Biochemist: The starting design is a 74-residue minibinder against an antitoxin Xre/MbcA/ParS toxin-binding domain-containing protein from Paraburkholderia.

Target: MSDPHMVQGARVRKSDASMLRAARRAVFEASDWLTAEQVTRIACPDASGSSVRPDCWNAEGQIFSVRYVQQDYFPAYGLNPERQFRPVAALADVLRVFDSTKDGWHLAYWFASVNSYLDGKRPLDLLATEPGRVIVAAQEEARGVWHG

Starting binder: MEEKLSYEALKKILSKSRKEIAKRRGPREFKKYLKKYKKKAKSKQYKAVLEILLELYDREEKFEEEEEEEEEEE

This is the structural model for those sequences.
């Protein structure tokens, strides 16, 4: 039996696809996710809604999205209800720290996972109230230090 | 005394996980409660948050059905 250890890099196996699917569902269970249309409705309930463009916020690095079943979703924890559901200001800083090294799903997983630099709390729970701590935790992750 | 769902309370529910709040009441009972307040809602902003919370419940039900079907096939 010869096993070069290189097979996994070439394709996603069925068990890997099942684990990825489970991880994505766990992200959606950890917090609420909104379509662009839903964001527009809560951010501009009285207006025509053309001034609120969540995809533009995404392109400008103010928020991120995940693509699930052919649709983009935005994290509710990334929206500030005290600012008419505009992106939390610190989120742009976190995204800049990662500098496109994490795709949307990897960002979503990081925000949803307990973090030792945050005393076992999740970044999504602290983003609005303790943004400096979340930024430091992102800096430690970007350095490649394992956090658990 | 009947518990009220203020706009401030609803913003907290949406900002945090509504699943955490629904665990304490049961999700079906909380969904009925949201529907009751949606019928009464006069503010467009308040109504929009209630509508979105209800849409999240419907989507969650669809996700659960898909999980059960996939597990049965495997």

How does the binder sit?

Structural biologist: All structures and outcomes here come from computation, not experiment. The binder's fourth helix supplies most contacts. Its Ala48, Val49, Ile52 and Leu56 cover a largely nonpolar patch around target Leu34, Ile42 and Phe85. Binder Glu51 and Glu55 pair with target Arg41, while binder Arg59 hydrogen-bonds to the backbone of target Trp33. The first two helices add contacts around target Phe85 and Asp32.

Biochemist: Each step builds on the incumbent, the best design so far. What does L56N do?

Structural biologist: It gives a predicted loss. Leucine rests against target Asp32 and Leu34, whereas asparagine hydrogen-bonds to target Gln38 and the Trp33 backbone. The binder moves, and its Lys11 loses its contacts. The new bonds apparently cannot replace the nonpolar fit.

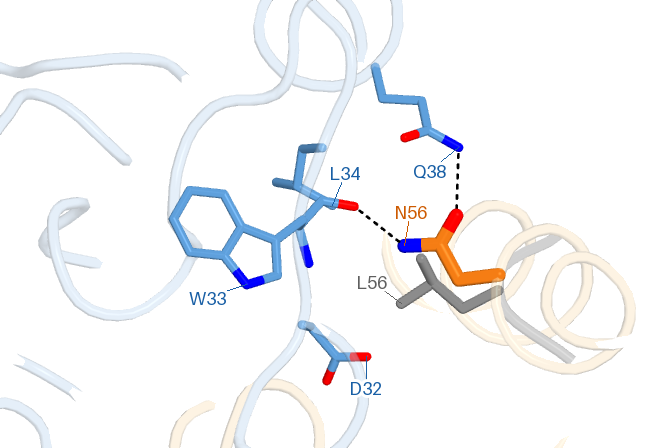
L56N beside target Asp32, Trp33, Leu34 and Gln38, with the old side chain gray, the new one orange and target residues blue. These views use one predicted model apiece and draw its polar contacts as dashes; only those that persist from model to model count as bonds in the text.

Biochemist: What about I52V?

Structural biologist: A predicted gain, making this the incumbent. Valine keeps isoleucine's contacts with target Gln38 and Ile42, and binder Leu14 and Val49 now reach that Ile42 too. The smaller side chain may let its neighbors settle closer.

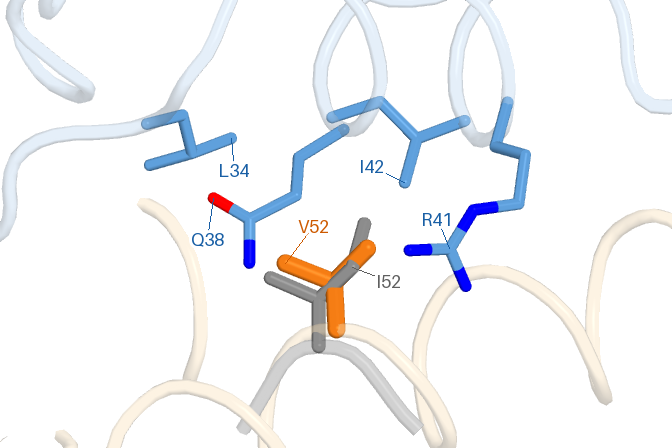
I52V among target Leu34, Gln38, Arg41 and Ile42.

Biochemist: And R18L, L56E, R59H and E67F together?

Structural biologist: The predicted loss is large, and the binder cannot be placed reliably. The original residues provided salt bridges to target Asp32 and Arg25 and the bond to the Trp33 backbone. Binder Glu56 might also repel target Asp32, but no single mutation can be blamed.

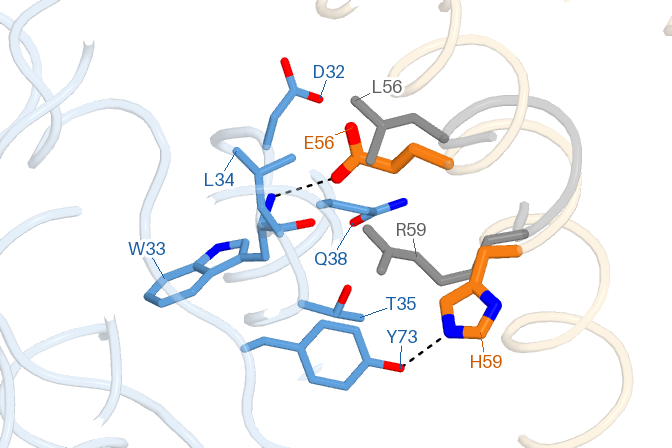
L56E and R59H with target Asp32, Trp33, Leu34 and Tyr73.

Biochemist: How does V52Q fare?

Structural biologist: It brings a large predicted loss, with no dependable binding arrangement. Valine sits against target Gln38 and Ile42, and glutamine is probably too long and polar for that spot. Binder Val52 stays.

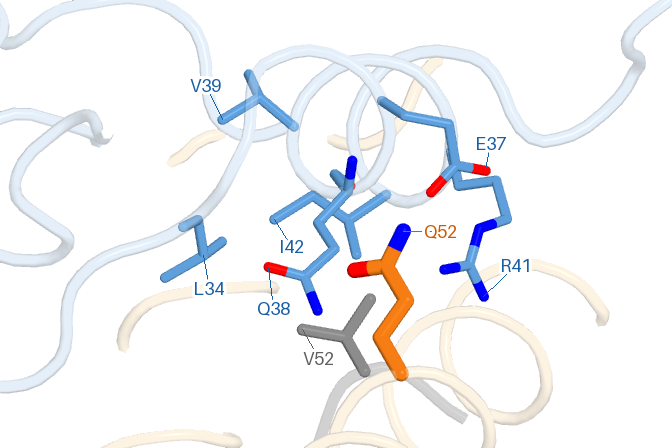
V52Q laid onto the earlier design's pose, near target Leu34, Gln38 and Ile42.

Biochemist: What happens with K19M, Q45E, V49A and R59I?

Structural biologist: They produce a large predicted loss. In the repositioned binder, Met19 gives up target Phe28 and Glu29, while Ala49 leaves target Phe85 and only grazes Ile42. Binder Ile59 touches target Phe28 and Tyr73 but lacks the Trp33 bond, and binder Glu45 still meets target Pro45. Several weakened contacts may add up.

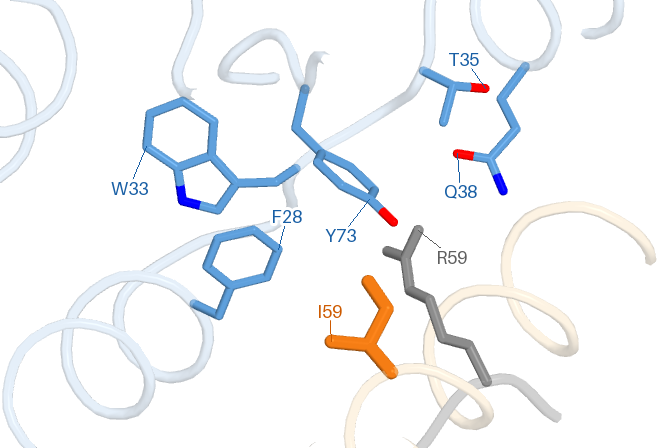
R59I with target Phe28, Trp33 and Tyr73.

Biochemist: And E55F?

Structural biologist: A large predicted loss, leaving the binder's placement uncertain. Although the glutamate lies near the similarly charged target Glu37, it hydrogen-bonds to target Gln38 and pairs with Arg41. Phenylalanine can do neither, which likely outweighs any relief from repulsion.

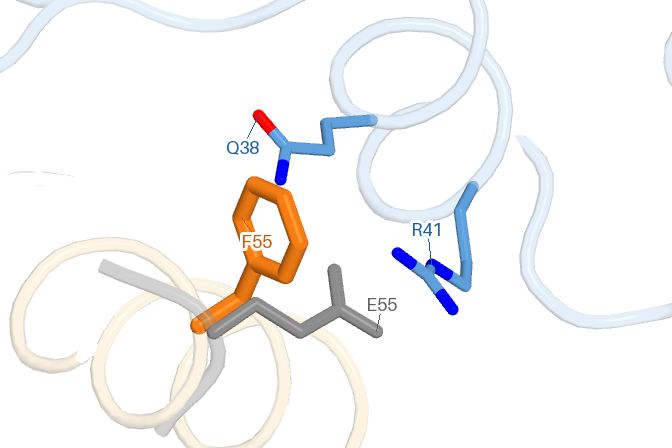
E55F beside target Gln38 and Arg41.

Biochemist: What does A48V change?

Structural biologist: The prediction is essentially level, so the incumbent keeps alanine. Valine makes fuller contact with target Arg41, Ile42 and Pro45, which alanine only brushes, but binder Val49 loses target Ile42. The effects may cancel.

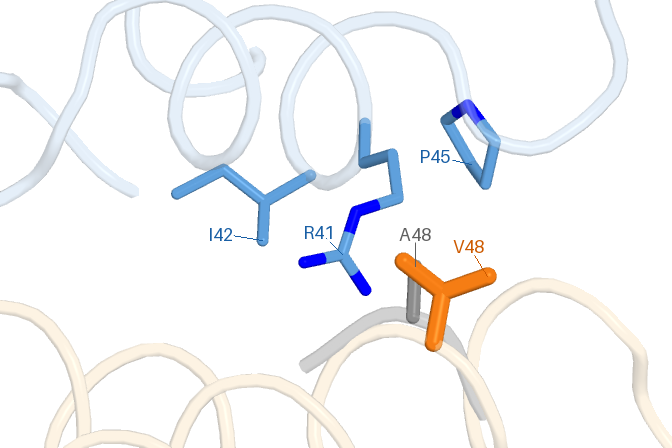
A48V with target Arg41, Ile42 and Pro45.

Biochemist: What about L14R, in the first helix?

Structural biologist: That is a predicted loss. Leucine lies against target Ile42 and Phe85, while arginine forms a salt bridge with target Asp32 instead. The binder moves, and its Lys11 leaves target Pro81 and Phe85. The charge pair seems a poor trade for covering that nonpolar surface.

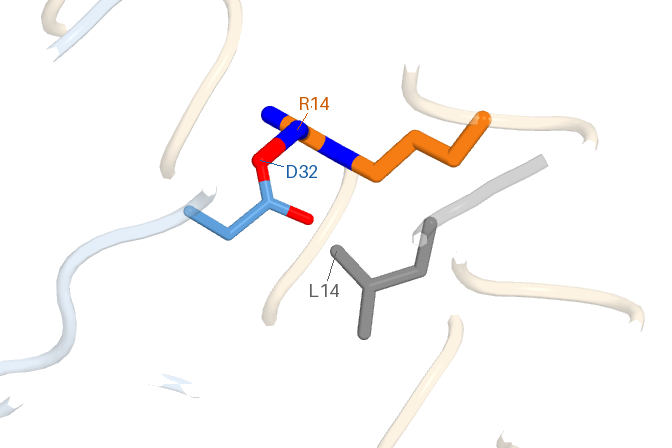
L14R and target Asp32, with the old binder laid onto the new pose.

Biochemist: And L14F with R25E, D58E and E61M?

Structural biologist: Together they give a predicted loss. Phenylalanine retains target Ile42 and Phe85 and adds Leu34, Ala76 and Leu79. The other three positions make no lasting contact with the target before or after. These contacts do not explain the result, and phenylalanine's own effect is not isolated.

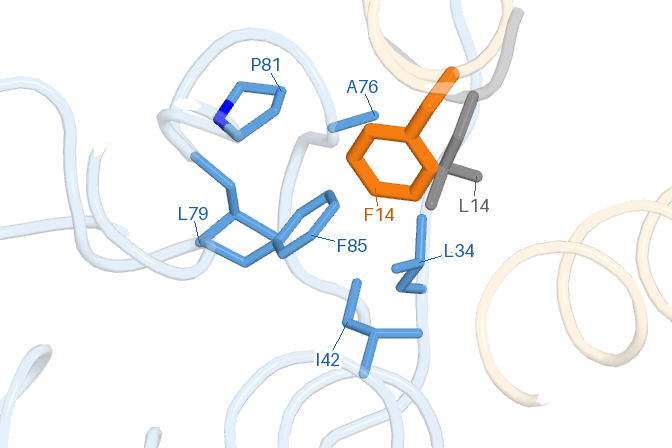
L14F among target Leu34, Ile42, Ala76, Leu79 and Phe85.

Biochemist: How about E67Q, far along the fourth helix?

Structural biologist: It yields a predicted gain and becomes the incumbent. The salt bridge to target Arg25 gives way to simple contact, and binder Lys19 picks up a hydrogen bond to the backbone of target Glu29. Removing a charge from this very acidic stretch might help, but the contacts offer no clear reason.

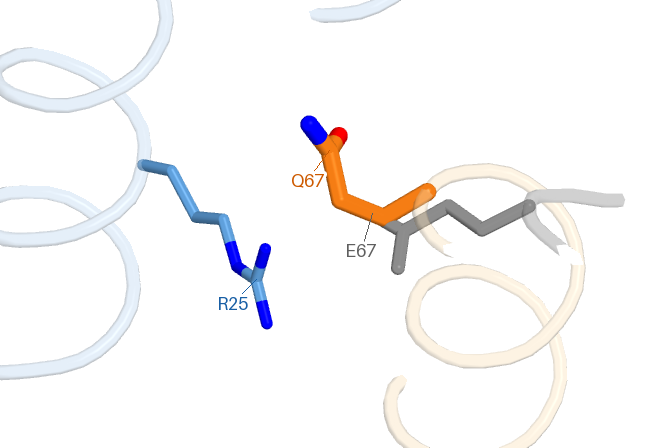
E67Q beside target Arg25.

Biochemist: What does L56N do on this incumbent?

Structural biologist: Here the predicted loss is large. Asparagine again exchanges target Asp32 and Leu34 for hydrogen bonds to Gln38 and the Trp33 backbone, and binder Lys11, Leu14 and Ser15 each lose a contact. Both backgrounds suggest that leucine's nonpolar bulk suits this position.

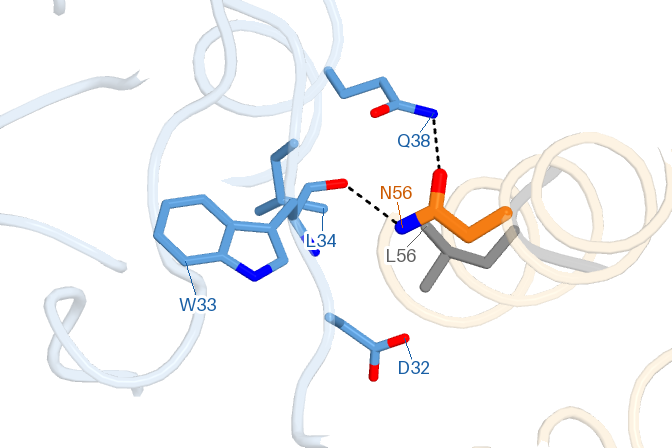
L56N with target Asp32, Trp33, Leu34 and Gln38.

Biochemist: And K19N, Q45F, E55Y and E71A?

Structural biologist: A large predicted loss follows, with no trustworthy placement. Binder Lys19 had met target Glu29 and Ser31, binder Gln45 had touched target Pro45, and binder Glu71 had no regular partner. Losing the bonds from binder Glu55 to target Gln38 and Arg41 is a plausible cause, given E55F, though the other mutations may contribute.

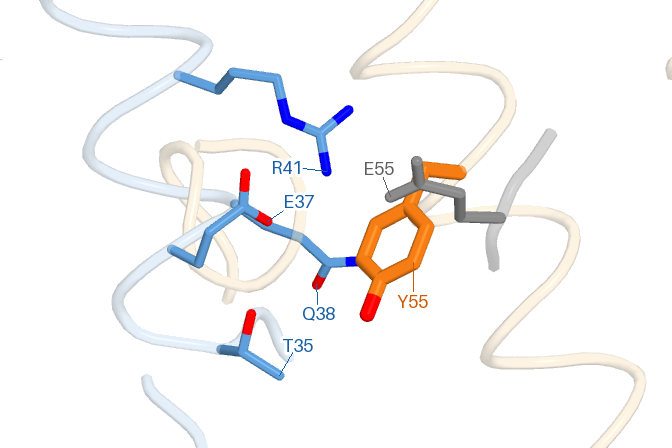
E55Y laid onto the earlier design's pose, near target Glu37, Gln38 and Arg41.

Biochemist: What comes of E8A, L14A, R18Q and R59E?

Structural biologist: This step shows a large predicted loss. E8A removes a possible repulsion with target Glu82, but binder Ala14 and Gln18 let go of target Ile42, Phe85 and Asp32. Binder Glu59 loses target Phe28 and the Trp33 bond, merely skimming Tyr73. The binder sits differently, perhaps because several anchors vanish together.

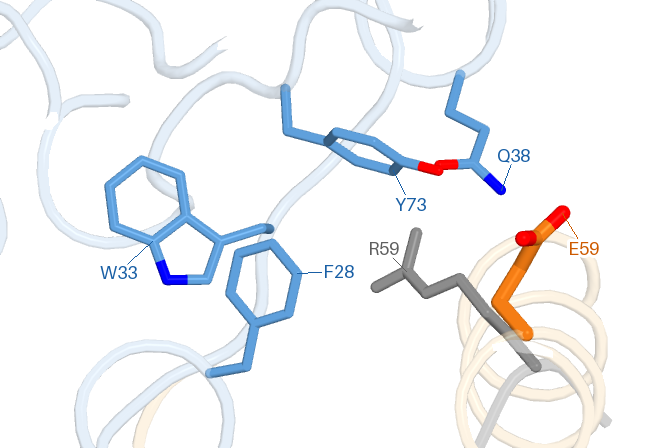
R59E with target Phe28, Trp33, Gln38 and Tyr73.

Biochemist: What about K19Y, in the second helix?

Structural biologist: It causes a large predicted loss. Lysine bonds to the backbone of target Glu29 and touches Ser31, while tyrosine finds no stable partner and the binder moves. A flexible, positive side chain probably suits this acidic stretch of the target.

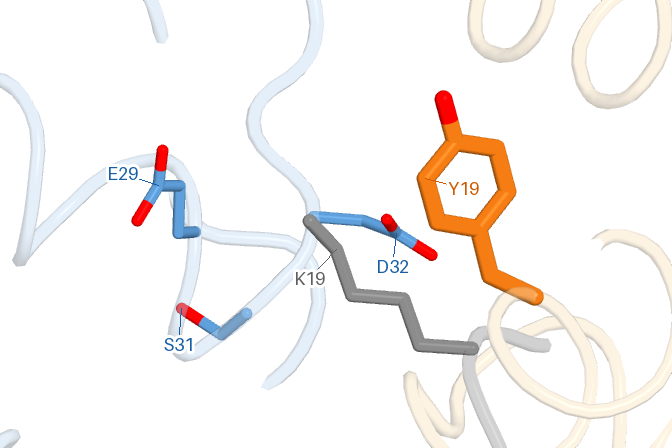
K19Y near target Glu29, Ser31 and Asp32.

Biochemist: And K44R?

Structural biologist: No appreciable change is predicted, so lysine stays. Either residue forms a salt bridge from the fourth helix to target Asp46, suggesting that both positive side chains serve equally.

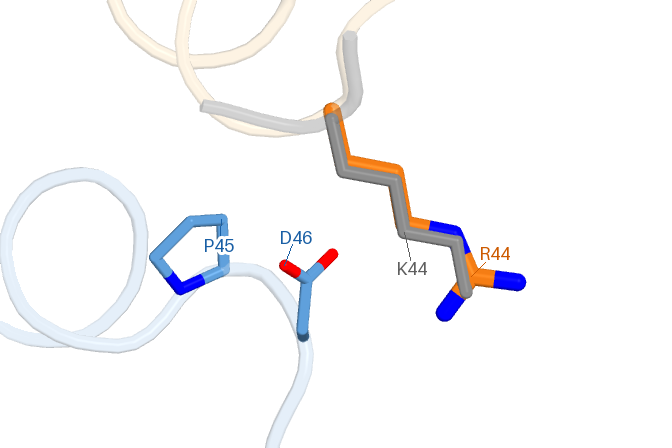
K44R beside target Pro45 and Asp46.

Biochemist: How do K38Y, Q45R, V49L and E64K fare?

Structural biologist: They bring a predicted gain and are all kept. Binder Arg45 still touches target Pro45, and binder Leu49 still meets target Ile42 and Phe85, while positions 38 and 64 remain without consistent contacts. Binder Lys19 switches its backbone partner from target Glu29 to Phe28 and gains a salt bridge to Asp32. Leucine may fill the patch better, or added positive charge may help, but these effects cannot be separated.

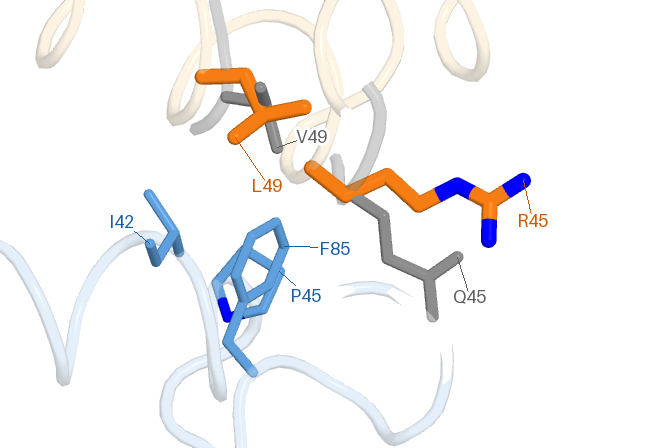
V49L and Q45R with target Ile42, Pro45 and Phe85.

Biochemist: Which design is best overall?

Structural biologist: This incumbent, carrying K38Y, Q45R, V49L, I52V, E64K and E67Q. It shows a large predicted gain over the start, and its interface is modelled with confidence.

Final binder: MEEKLSYEALKKILSKSRKEIAKRRGPREFKKYLKKYYKKAKSKRYKALLEVLLELYDREEKFKEEQEEEEEEE

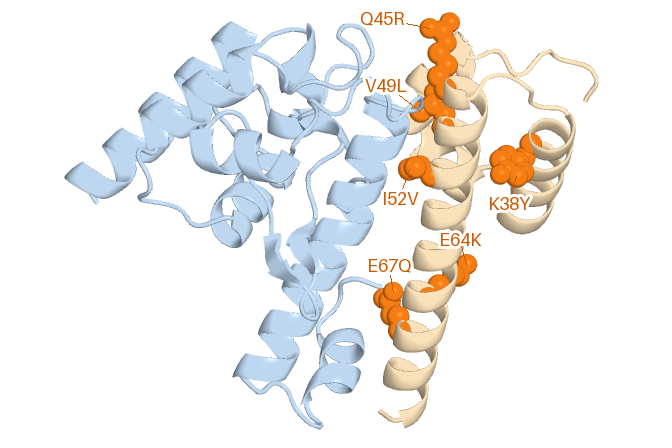
The final complex, with the target pale blue, the binder pale orange and side chains that differ from the start as orange spheres.

Biochemist: So what does this target want from a binder?

Structural biologist: The predictions favor aliphatic side chains over target Leu34, Ile42 and Phe85: leucine at binder positions 14 and 56, a compact valine at 52 and, less certainly, leucine at 49.

Around that core, they favor binder Glu55 for target Gln38 and Arg41, and binder Lys19 for the target stretch from Phe28 to Asp32. Binder Arg18 and Arg59, facing target Asp32 and the Trp33 backbone, also look worth keeping, though they change only in combinations. Binder position 67 does better with glutamine than glutamate, 44 accepts lysine or arginine, and 48 accepts alanine or valine.

The predictions disfavor polar or charged replacements at binder positions 14, 52 and 56, even when they form new bonds, and aromatic rings in place of the charged side chains at 19 and 55.